Interviewer: The target is the large ribosomal subunit protein bL12 C-terminal domain-containing protein from Roseiflexus.

Target sequence: MDSLERERLSTLMKQVHLLERKVDFLLQHLHLEYQEEEPGLMVRPQIEALLKQGKQIEAIKLYRLETGLGLKEAKDAIEKIDKELKGKR

Starting antibody Fv, with heavy (HC) and light (LC) chains each numbered sequentially: VH: QVQLVESGPALVKPTQTLTLTCSFSGFSLSDSLIDVSWIRQPPGKALEWLALITGIDLKAYSSSLKTRLTISKDTSKSQVVLTMTNMDPVDTATYYCARTIFDDDDPYYYIDLWGRGTLVTVSS VL: QPVLTQPPSASGTPGQRVTISCSGSSSNIGDYPVSWYQQVPGTAPKLLIYGNNKRPSGVPDRFSGSKSATSASLAISGLQSEDEADYYCAAPDDSSADPIVFGGGTKLTVL

Backbone model:
């Protein structure tokens, strides 16, 4: 990593830290607690609906698009969710 | 009898929006393993994947061109449409639509059938 | 700066064996199968190899593919004049999240 790249990285890290502090201030002021969500949580209902229809391939594609994860990771995640759904009740 | 055919303008002026239509036959997007992609190739240069669309309207766009691209489909007409905004002379290329296969066992995409392509020239 | 790197050109004489390399990374070829496309000048590309080493119907068995670590190779044995074309590798890329990225292409000349 050359000196220009090191300077840019340092600047970005300072900007990220400042943003984190601003977000923490807003959360505290609003009396909110941020909970880190697992990848794909926002589309979980759509994923479950697709899996109930037997549409695992479409669920993999949706999960990848929403999360930005790799195809292999998305397939593994969908298989895990599918097992969880079949294991419940 | 399986084919894809591209149609659209041969000439576009800078800043205009390009709209290309892919008419396909002999297969259905109801098959979850089949998607349609757009790919372009500037004269004498490499292939560049642009976008794909699934039968359930999931869409993926090239990370480098995402803000300029929109893909859509009309299932009743077996058509896929690509729109690309703010055209520039560097966007001069042959544009292909292609049948894209998803292999779910070893998950990846590949292209098994290409259209003949349509040349789009961006010039004043 | 293509994600997948190919030599810009390759050459051989009729009857010889030629290989074309495709170099990637752990975010693409390292995790995913590679496909290869042949483009005869003035025509659309066609699928030559999928799944690293599988040939679709109609592709002669003198075309073969292989993968090792983060690199892939296309081999053409018994080189013929009609093999003069551009060759592209492709794979998914997790770094960009693009489902397909192409190599820069290799122009094969048959001497």
């Amino acid at each position: 990593m050359d000196s220009l790249e090191r300077e840019r990285l340092s600047t970005l890290m300072k900007q990220v830290h400042l943003l984190e502090r601003k977000v923490d201030f807003l959360l505290q002021h609003l009396h909110l607690e941020y909970q880190e969500e697992e990848p794909g949580l926002m589309v979980r209902p759509q994923i479950e609906a697709l899996l109930k229809q037997g549409k695992q391939i479409e669920a993999i594609k949706l999960y990848r698009l929403e999360t930005g994860l790799g195809l292999k990771e998305a397939k593994d995640a969908i298989e895990k969710i599918d097992k969880e759904l079949k294991g419940k009740r | 009898q399986v084919q894809l055919v591209e149609s659209g303008p041969a000439l576009v002026k800078p800043t205009q929006t390009l709209t290309l239509t892919c008419s396909f036959s002999g297969f259905s997007l109801s098959d979850s393993l089949i998607d349609v992609s757009w790919i372009r190739q500037p004269p004498g240069k490499a292939l560049e994947w642009l976008a794909l669309i699934t039968g359930i309207d999931l869409k993926a766009y090239s990370s480098s061109l995402k803000t300029r691209l929109t893909i859509s489909k009309d299932t009743s007409k077996s058509q896929v449409v690509l729109t690309m905004t703010n055209m520039d002379p560097v966007d001069t290329a042959t544009y292909y639509c292609a049948r894209t296969i998803f292999d779910d066992d070893d998950p990846y995409y590949y292209i098994d059938l290409w259209g003949r392509g349509t040349l789009v020239t961006v010039s004043s | 700066q293509p994600v997948l790197t190919q030599p810009p050109s390759a050459s051989g004489t009729p009857g010889q064996r030629v290989t074309i390399s495709c170099s990637g990374s752990s975010s693409n070829i390292g995790d995913y199968p590679v496909s290869w496309y042949q483009q005869v000048p003035g025509t659309a590309p066609k699928l030559l190899i999928y799944g690293n080493n599988k040939r679709p119907s109609g592709v002669p068995d003198r075309f073969s593919g292989s993968k090792s670590a983060t690199s892939a190779s296309l081999a053409i044995s018994g080189l013929q004049s009609e093999d003069e074309a551009d060759y592209y590798c492709a794979a998914p890329d997790d770094s960009s999240a693009d489902p397909i990225v192409f190599g820069g292409g290799t122009k094969l000349t048959v001497l």

Designer: Every structure and binding effect we discuss is predicted by computation rather than measured.

Interviewer: HC L33, in CDR-H1, rests against target I57. Does L33->D strengthen binding?

Designer: No, predicted binding stays about the same, so the starting design remains our reference, the best so far. The aspartate only grazes target I57 and K61, which suggests the leucine's hydrophobic contact contributes little.

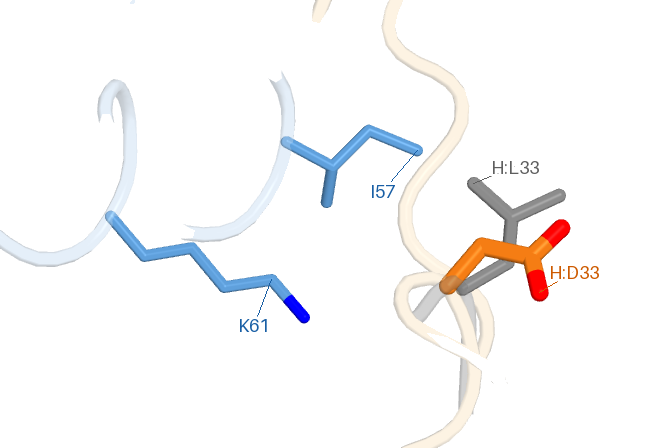
HC L33->D beside target I57 and K61, with the old side chain gray, the new one orange and target residues blue. The close-ups each come from a single predicted structure, whose polar contacts are dashed; the text goes by what most predictions agree on, which may be fewer bonds.

Interviewer: HC F102, in CDR-H3, lies against target I57, K61 and L71. Suppose someone swaps in F102->S. Is that an upgrade?

Designer: No, a large predicted downgrade, and the reference stands. The variant has no reliable modelled pose, so I can't describe its contacts. A small polar serine probably cannot fill the space the ring occupies between two hydrophobic side chains and a lysine's carbon stem.

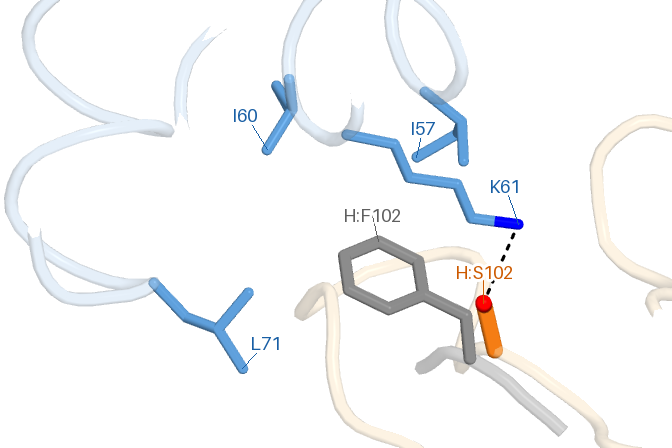
HC F102->S with target I57, I60, K61 and L71.

Interviewer: LC D31, in CDR-L1, has a backbone hydrogen bond with target K72. Should I expect D31->R to leave binding intact, or change it?

Designer: Change it for the better, by prediction, and this variant becomes the reference. Arginine trades that bond for a salt bridge with target E73. A longer side chain may suit this spot better than a short aspartate, though the new bridge alone doesn't establish that charge is the cause.

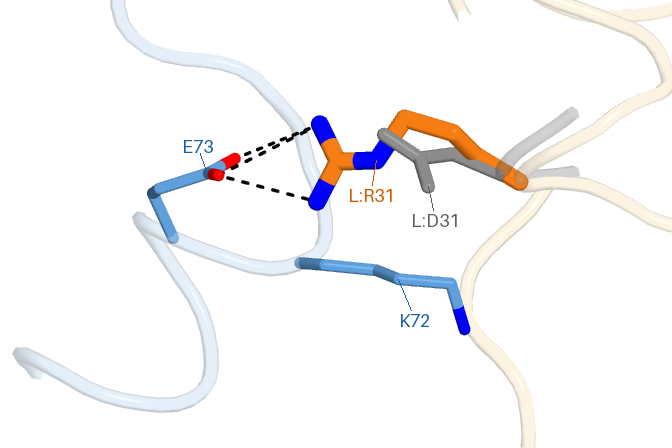
LC D31->R with target K72 and E73.

Interviewer: HC D104, in CDR-H3, touches target I57 and has a backbone hydrogen bond with target K75. Does D104->V weaken the interaction?

Designer: Yes, it weakens the predicted interaction, so aspartate stays. Valine keeps both contacts, which leaves the loss unexplained by them. Perhaps the negative charge suits this lysine-rich surface, or a branched valine strains the loop.

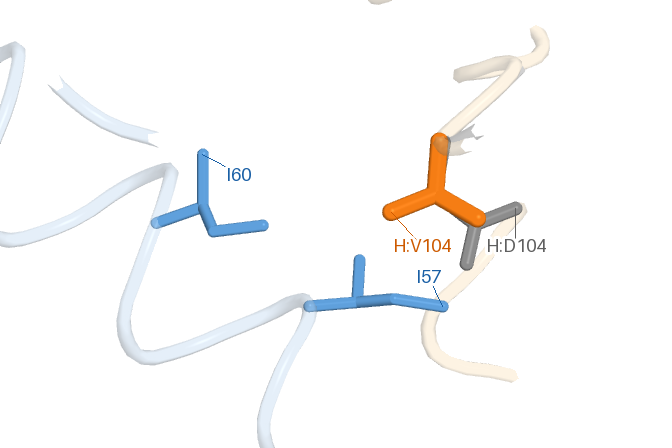
HC D104->V with target I57 and I60.

Interviewer: LC Y32, in CDR-L1, leans on target L71 and hydrogen-bonds to its backbone. Is binding preserved, improved or reduced following Y32->F?

Designer: Greatly reduced in the prediction, so we keep tyrosine. Phenylalanine still meets target L71, but it has no hydroxyl to make the hydrogen bond. Since that group is the only difference between the two side chains, the bond is probably an important anchor.

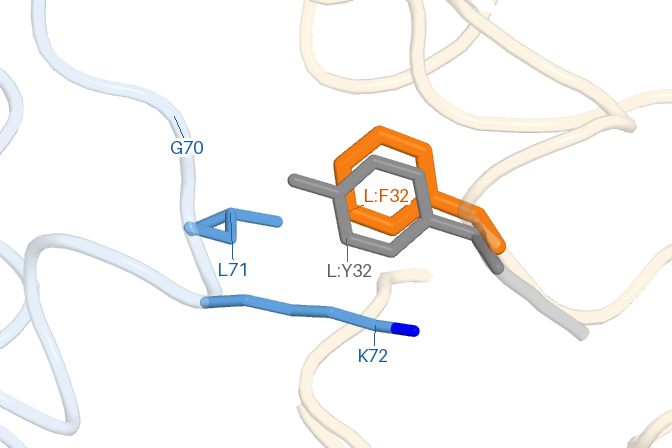
LC Y32->F with target G70, L71 and K72.

Interviewer: HC L58, in CDR-H2, sits against K61 and L62 on a target helix. Does L58->Y strengthen binding?

Designer: No, computed binding gets much weaker, and leucine stays. Tyrosine keeps target L62 and reaches L50, but loses K61. I infer that the large, rigid ring cannot settle against the helix as a compact aliphatic side chain does.

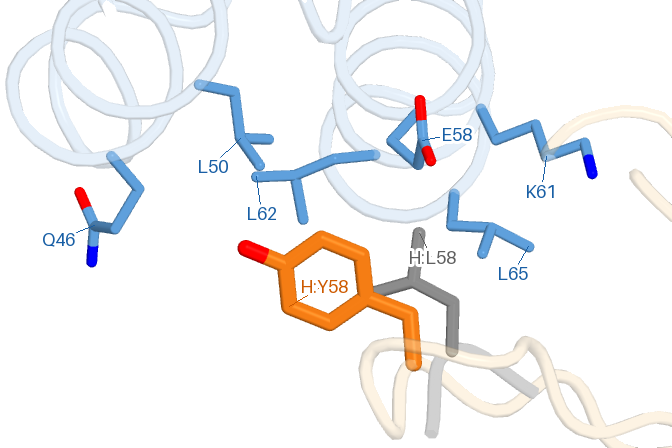
HC L58->Y with target Q46, L50, E58, K61, L62 and L65.

Interviewer: HC Y108, in CDR-H3, only brushes target L71. Would swapping in Y108->K be an upgrade?

Designer: No, a predicted downgrade, so the reference is unchanged. Lysine finds no lasting contact with the target. Elsewhere, LC Y32 gains a hydrogen bond to the backbone of target K72, and LC D94 meets target G70, but those gains don't explain a loss. The ring may help support its own loop, or added positive charge may be unwelcome near the target's lysines.

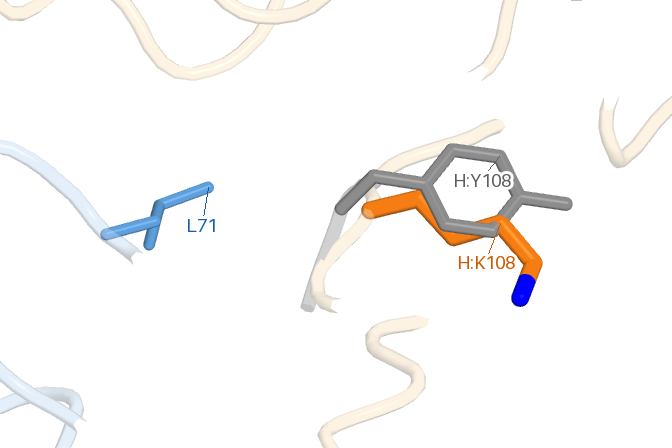
HC Y108->K with target L71.

Interviewer: LC P99, in CDR-L3, has no consistent contact with the target. Should I expect P99->Q to leave binding intact, or change it?

Designer: Expect a change for the better, and the mutation joins LC R31 in the reference. Glutamine lightly touches target R64 and L65, while HC Y109 loses its contact with target L71. A flexible polar side chain near the arginine may help, as may freeing the loop from proline's constraint.

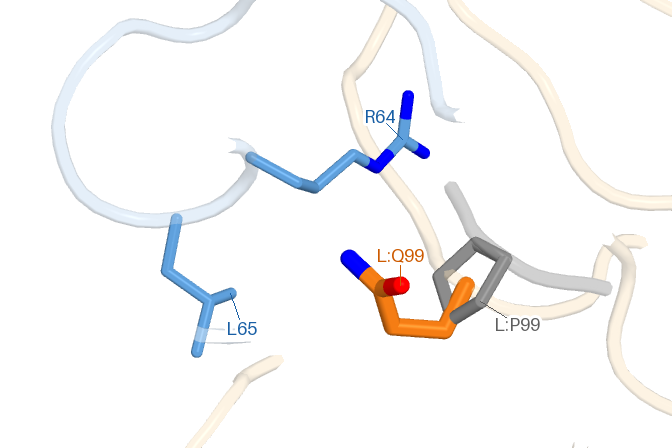
LC P99->Q with target R64 and L65.

Interviewer: LC P92, also in CDR-L3, touches target L71 in the starting design but has no stable contact in the current reference. Does P92->T weaken the interaction?

Designer: No, the modelled interaction tightens, and this mutation is carried forward too. Threonine makes only glancing contact with target R64 and L71, hardly enough to explain the gain. Proline restricts backbone angles, so replacing it may let the loop sit more comfortably against the target.

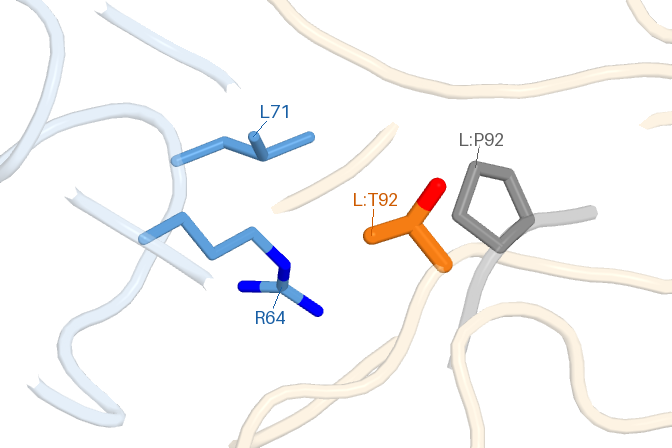
LC P92->T with target R64 and L71.

Interviewer: HC D105, in CDR-H3, has a backbone hydrogen bond with target K75. Is binding preserved, improved or reduced after D105->K?

Designer: Preserved, according to the prediction, and the reference keeps aspartate. Lysine makes the same backbone bond. A main-chain interaction need not depend on the side chain, which probably explains why even a charge reversal is tolerated.

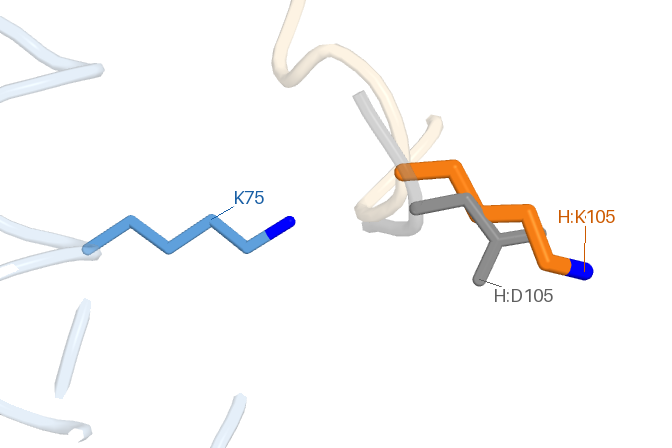
HC D105->K with target K75.

Interviewer: Back at HC L33, the leucine still rests on target I57. Does L33->Y strengthen binding?

Designer: No, computed binding hardly moves, so leucine remains. Tyrosine also lies against target I57, and neighbouring HC S32 switches from simple contact with target E58 to a hydrogen bond. With aspartate and tyrosine both tolerated, this position seems fairly indifferent to size and polarity.

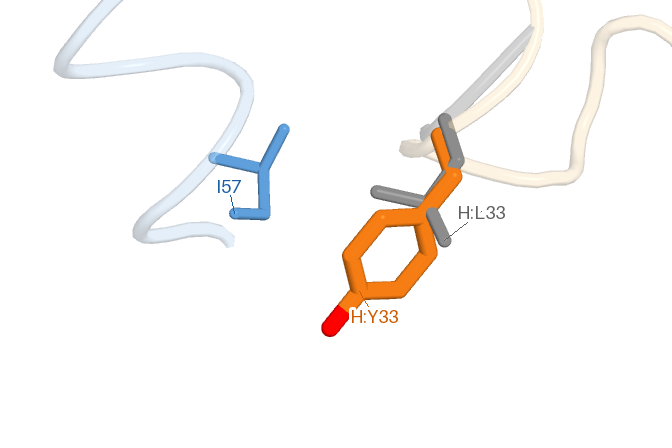
HC L33->Y with target I57.

Interviewer: LC R31 has its salt bridge with target E73. Suppose someone swaps in R31->E. Is that an upgrade?

Designer: No, more of a wash in the prediction, and arginine stays. Glutamate loses the bridge and makes a backbone hydrogen bond with target K72, as the original aspartate does. So positive charge seems unnecessary here. Length may matter more, although aspartate and glutamate are compared with arginine in different backgrounds.

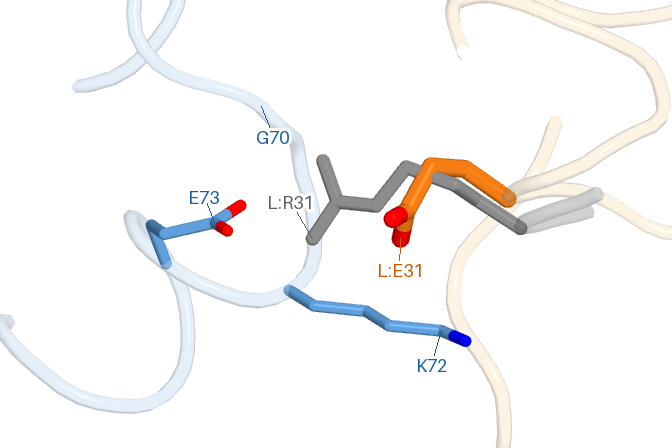
LC R31->E with target G70, K72 and E73.

Interviewer: LC Y32 now contacts target L71 and K72, and still hydrogen-bonds to the L71 backbone. Should I expect Y32->M to leave binding intact, or change it?

Designer: Expect it to change for the worse, so tyrosine is retained. Methionine touches target L71 but loses both the hydrogen bond and the K72 contact. As with phenylalanine, hydrophobic contact alone appears insufficient. The contacts don't explain why this penalty is milder than phenylalanine's.

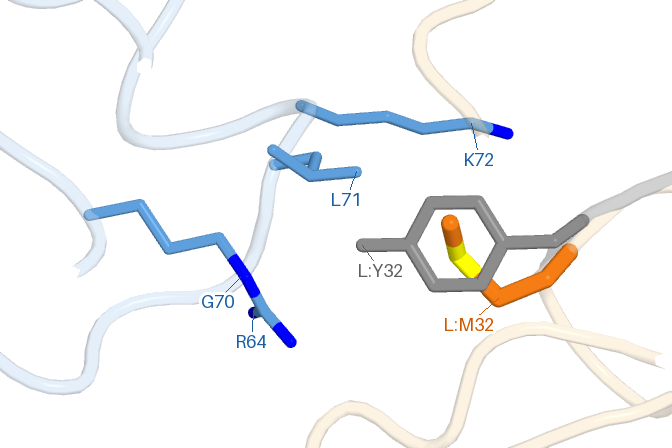
LC Y32->M with target R64, G70, L71 and K72.

Interviewer: Take LC R31 again, paired with target E73. Does R31->Y weaken the interaction?

Designer: No, the predicted interaction is essentially unaffected, and the reference holds. Tyrosine lies along target K72 and E73, with a backbone hydrogen bond to the first and a hydrogen bond to the second. Arginine, glutamate and tyrosine all reach farther than aspartate and end in polar groups, which may be all this position asks.

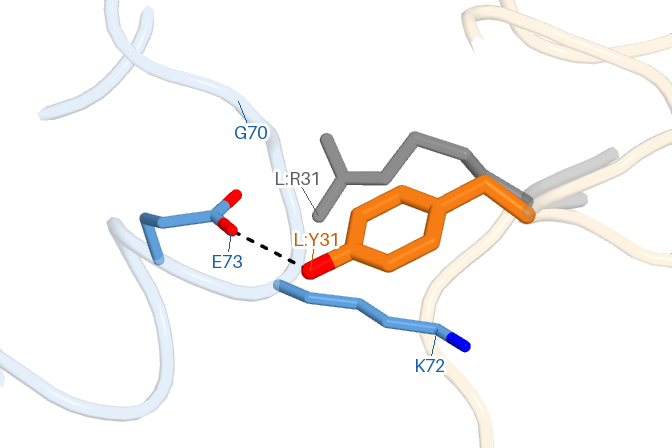
LC R31->Y with target G70, K72 and E73.

Interviewer: HC L58 currently nestles against target K61, L62 and L65. Is binding preserved, improved or reduced following L58->I?

Designer: Preserved, as modelled, so leucine keeps its place. Isoleucine contacts target E58 and L62. Meanwhile HC A60 picks up target L65, and HC I56 lets go of target L50. The loop seems able to adjust around an aliphatic side chain of the same size, unlike the bulkier tyrosine.

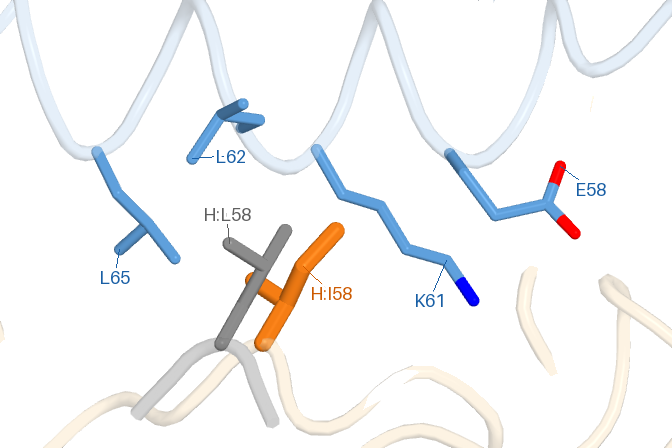
HC L58->I with target E58, K61, L62 and L65.

Interviewer: Which design comes out best overall?

Designer: The one carrying LC D31->R, P92->T and P99->Q, with the HC unchanged: VH: QVQLVESGPALVKPTQTLTLTCSFSGFSLSDSLIDVSWIRQPPGKALEWLALITGIDLKAYSSSLKTRLTISKDTSKSQVVLTMTNMDPVDTATYYCARTIFDDDDPYYYIDLWGRGTLVTVSS VL: QPVLTQPPSASGTPGQRVTISCSGSSSNIGRYPVSWYQQVPGTAPKLLIYGNNKRPSGVPDRFSGSKSATSASLAISGLQSEDEADYYCAATDDSSADQIVFGGGTKLTVL

Its predicted binding is far better than the starting design's, and its interface is modelled with confidence. In that structure, target R64 has a hydrogen bond with LC Q99, a backbone hydrogen bond with LC D93 and its original salt bridge with LC D94, although that aspartate also sits near the like-charged target E73. HC D106 forms a salt bridge with target K72, and HC Y109 again touches target L71.

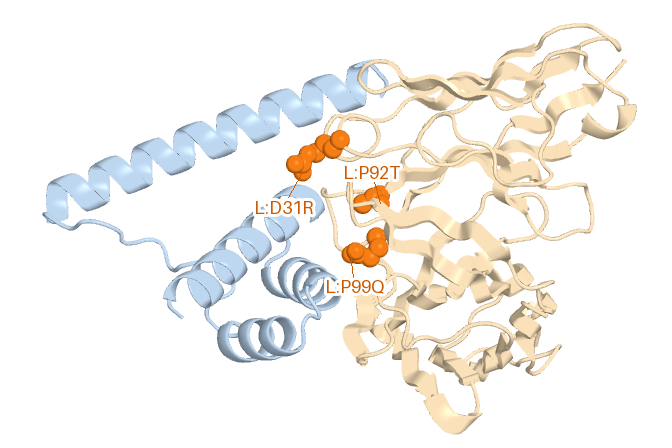
The whole final complex, with the target pale blue, the binder pale orange and the side chains from LC D31->R, P92->T and P99->Q as orange spheres.

Interviewer: What does this target want from a binder?

Designer: The predictions favor phenylalanine at HC 102, spanning target I57, K61 and L71; tyrosine at LC 32, with its hydroxyl bonded to the target's L71 backbone; and leucine or isoleucine at HC 58, against target L62. They also favor keeping HC D104 and Y108, for reasons the contacts leave unclear.

The predicted gains lie in the LC: threonine at 92 and glutamine at 99 in place of prolines near target R64, and a longer, polar-tipped residue at 31, apparently of any charge. HC 33 and 105 tolerate the mutations tried.

The predictions argue most strongly against shrinking HC F102 to serine, removing the hydroxyl from LC Y32 and putting a bulky tyrosine at HC 58.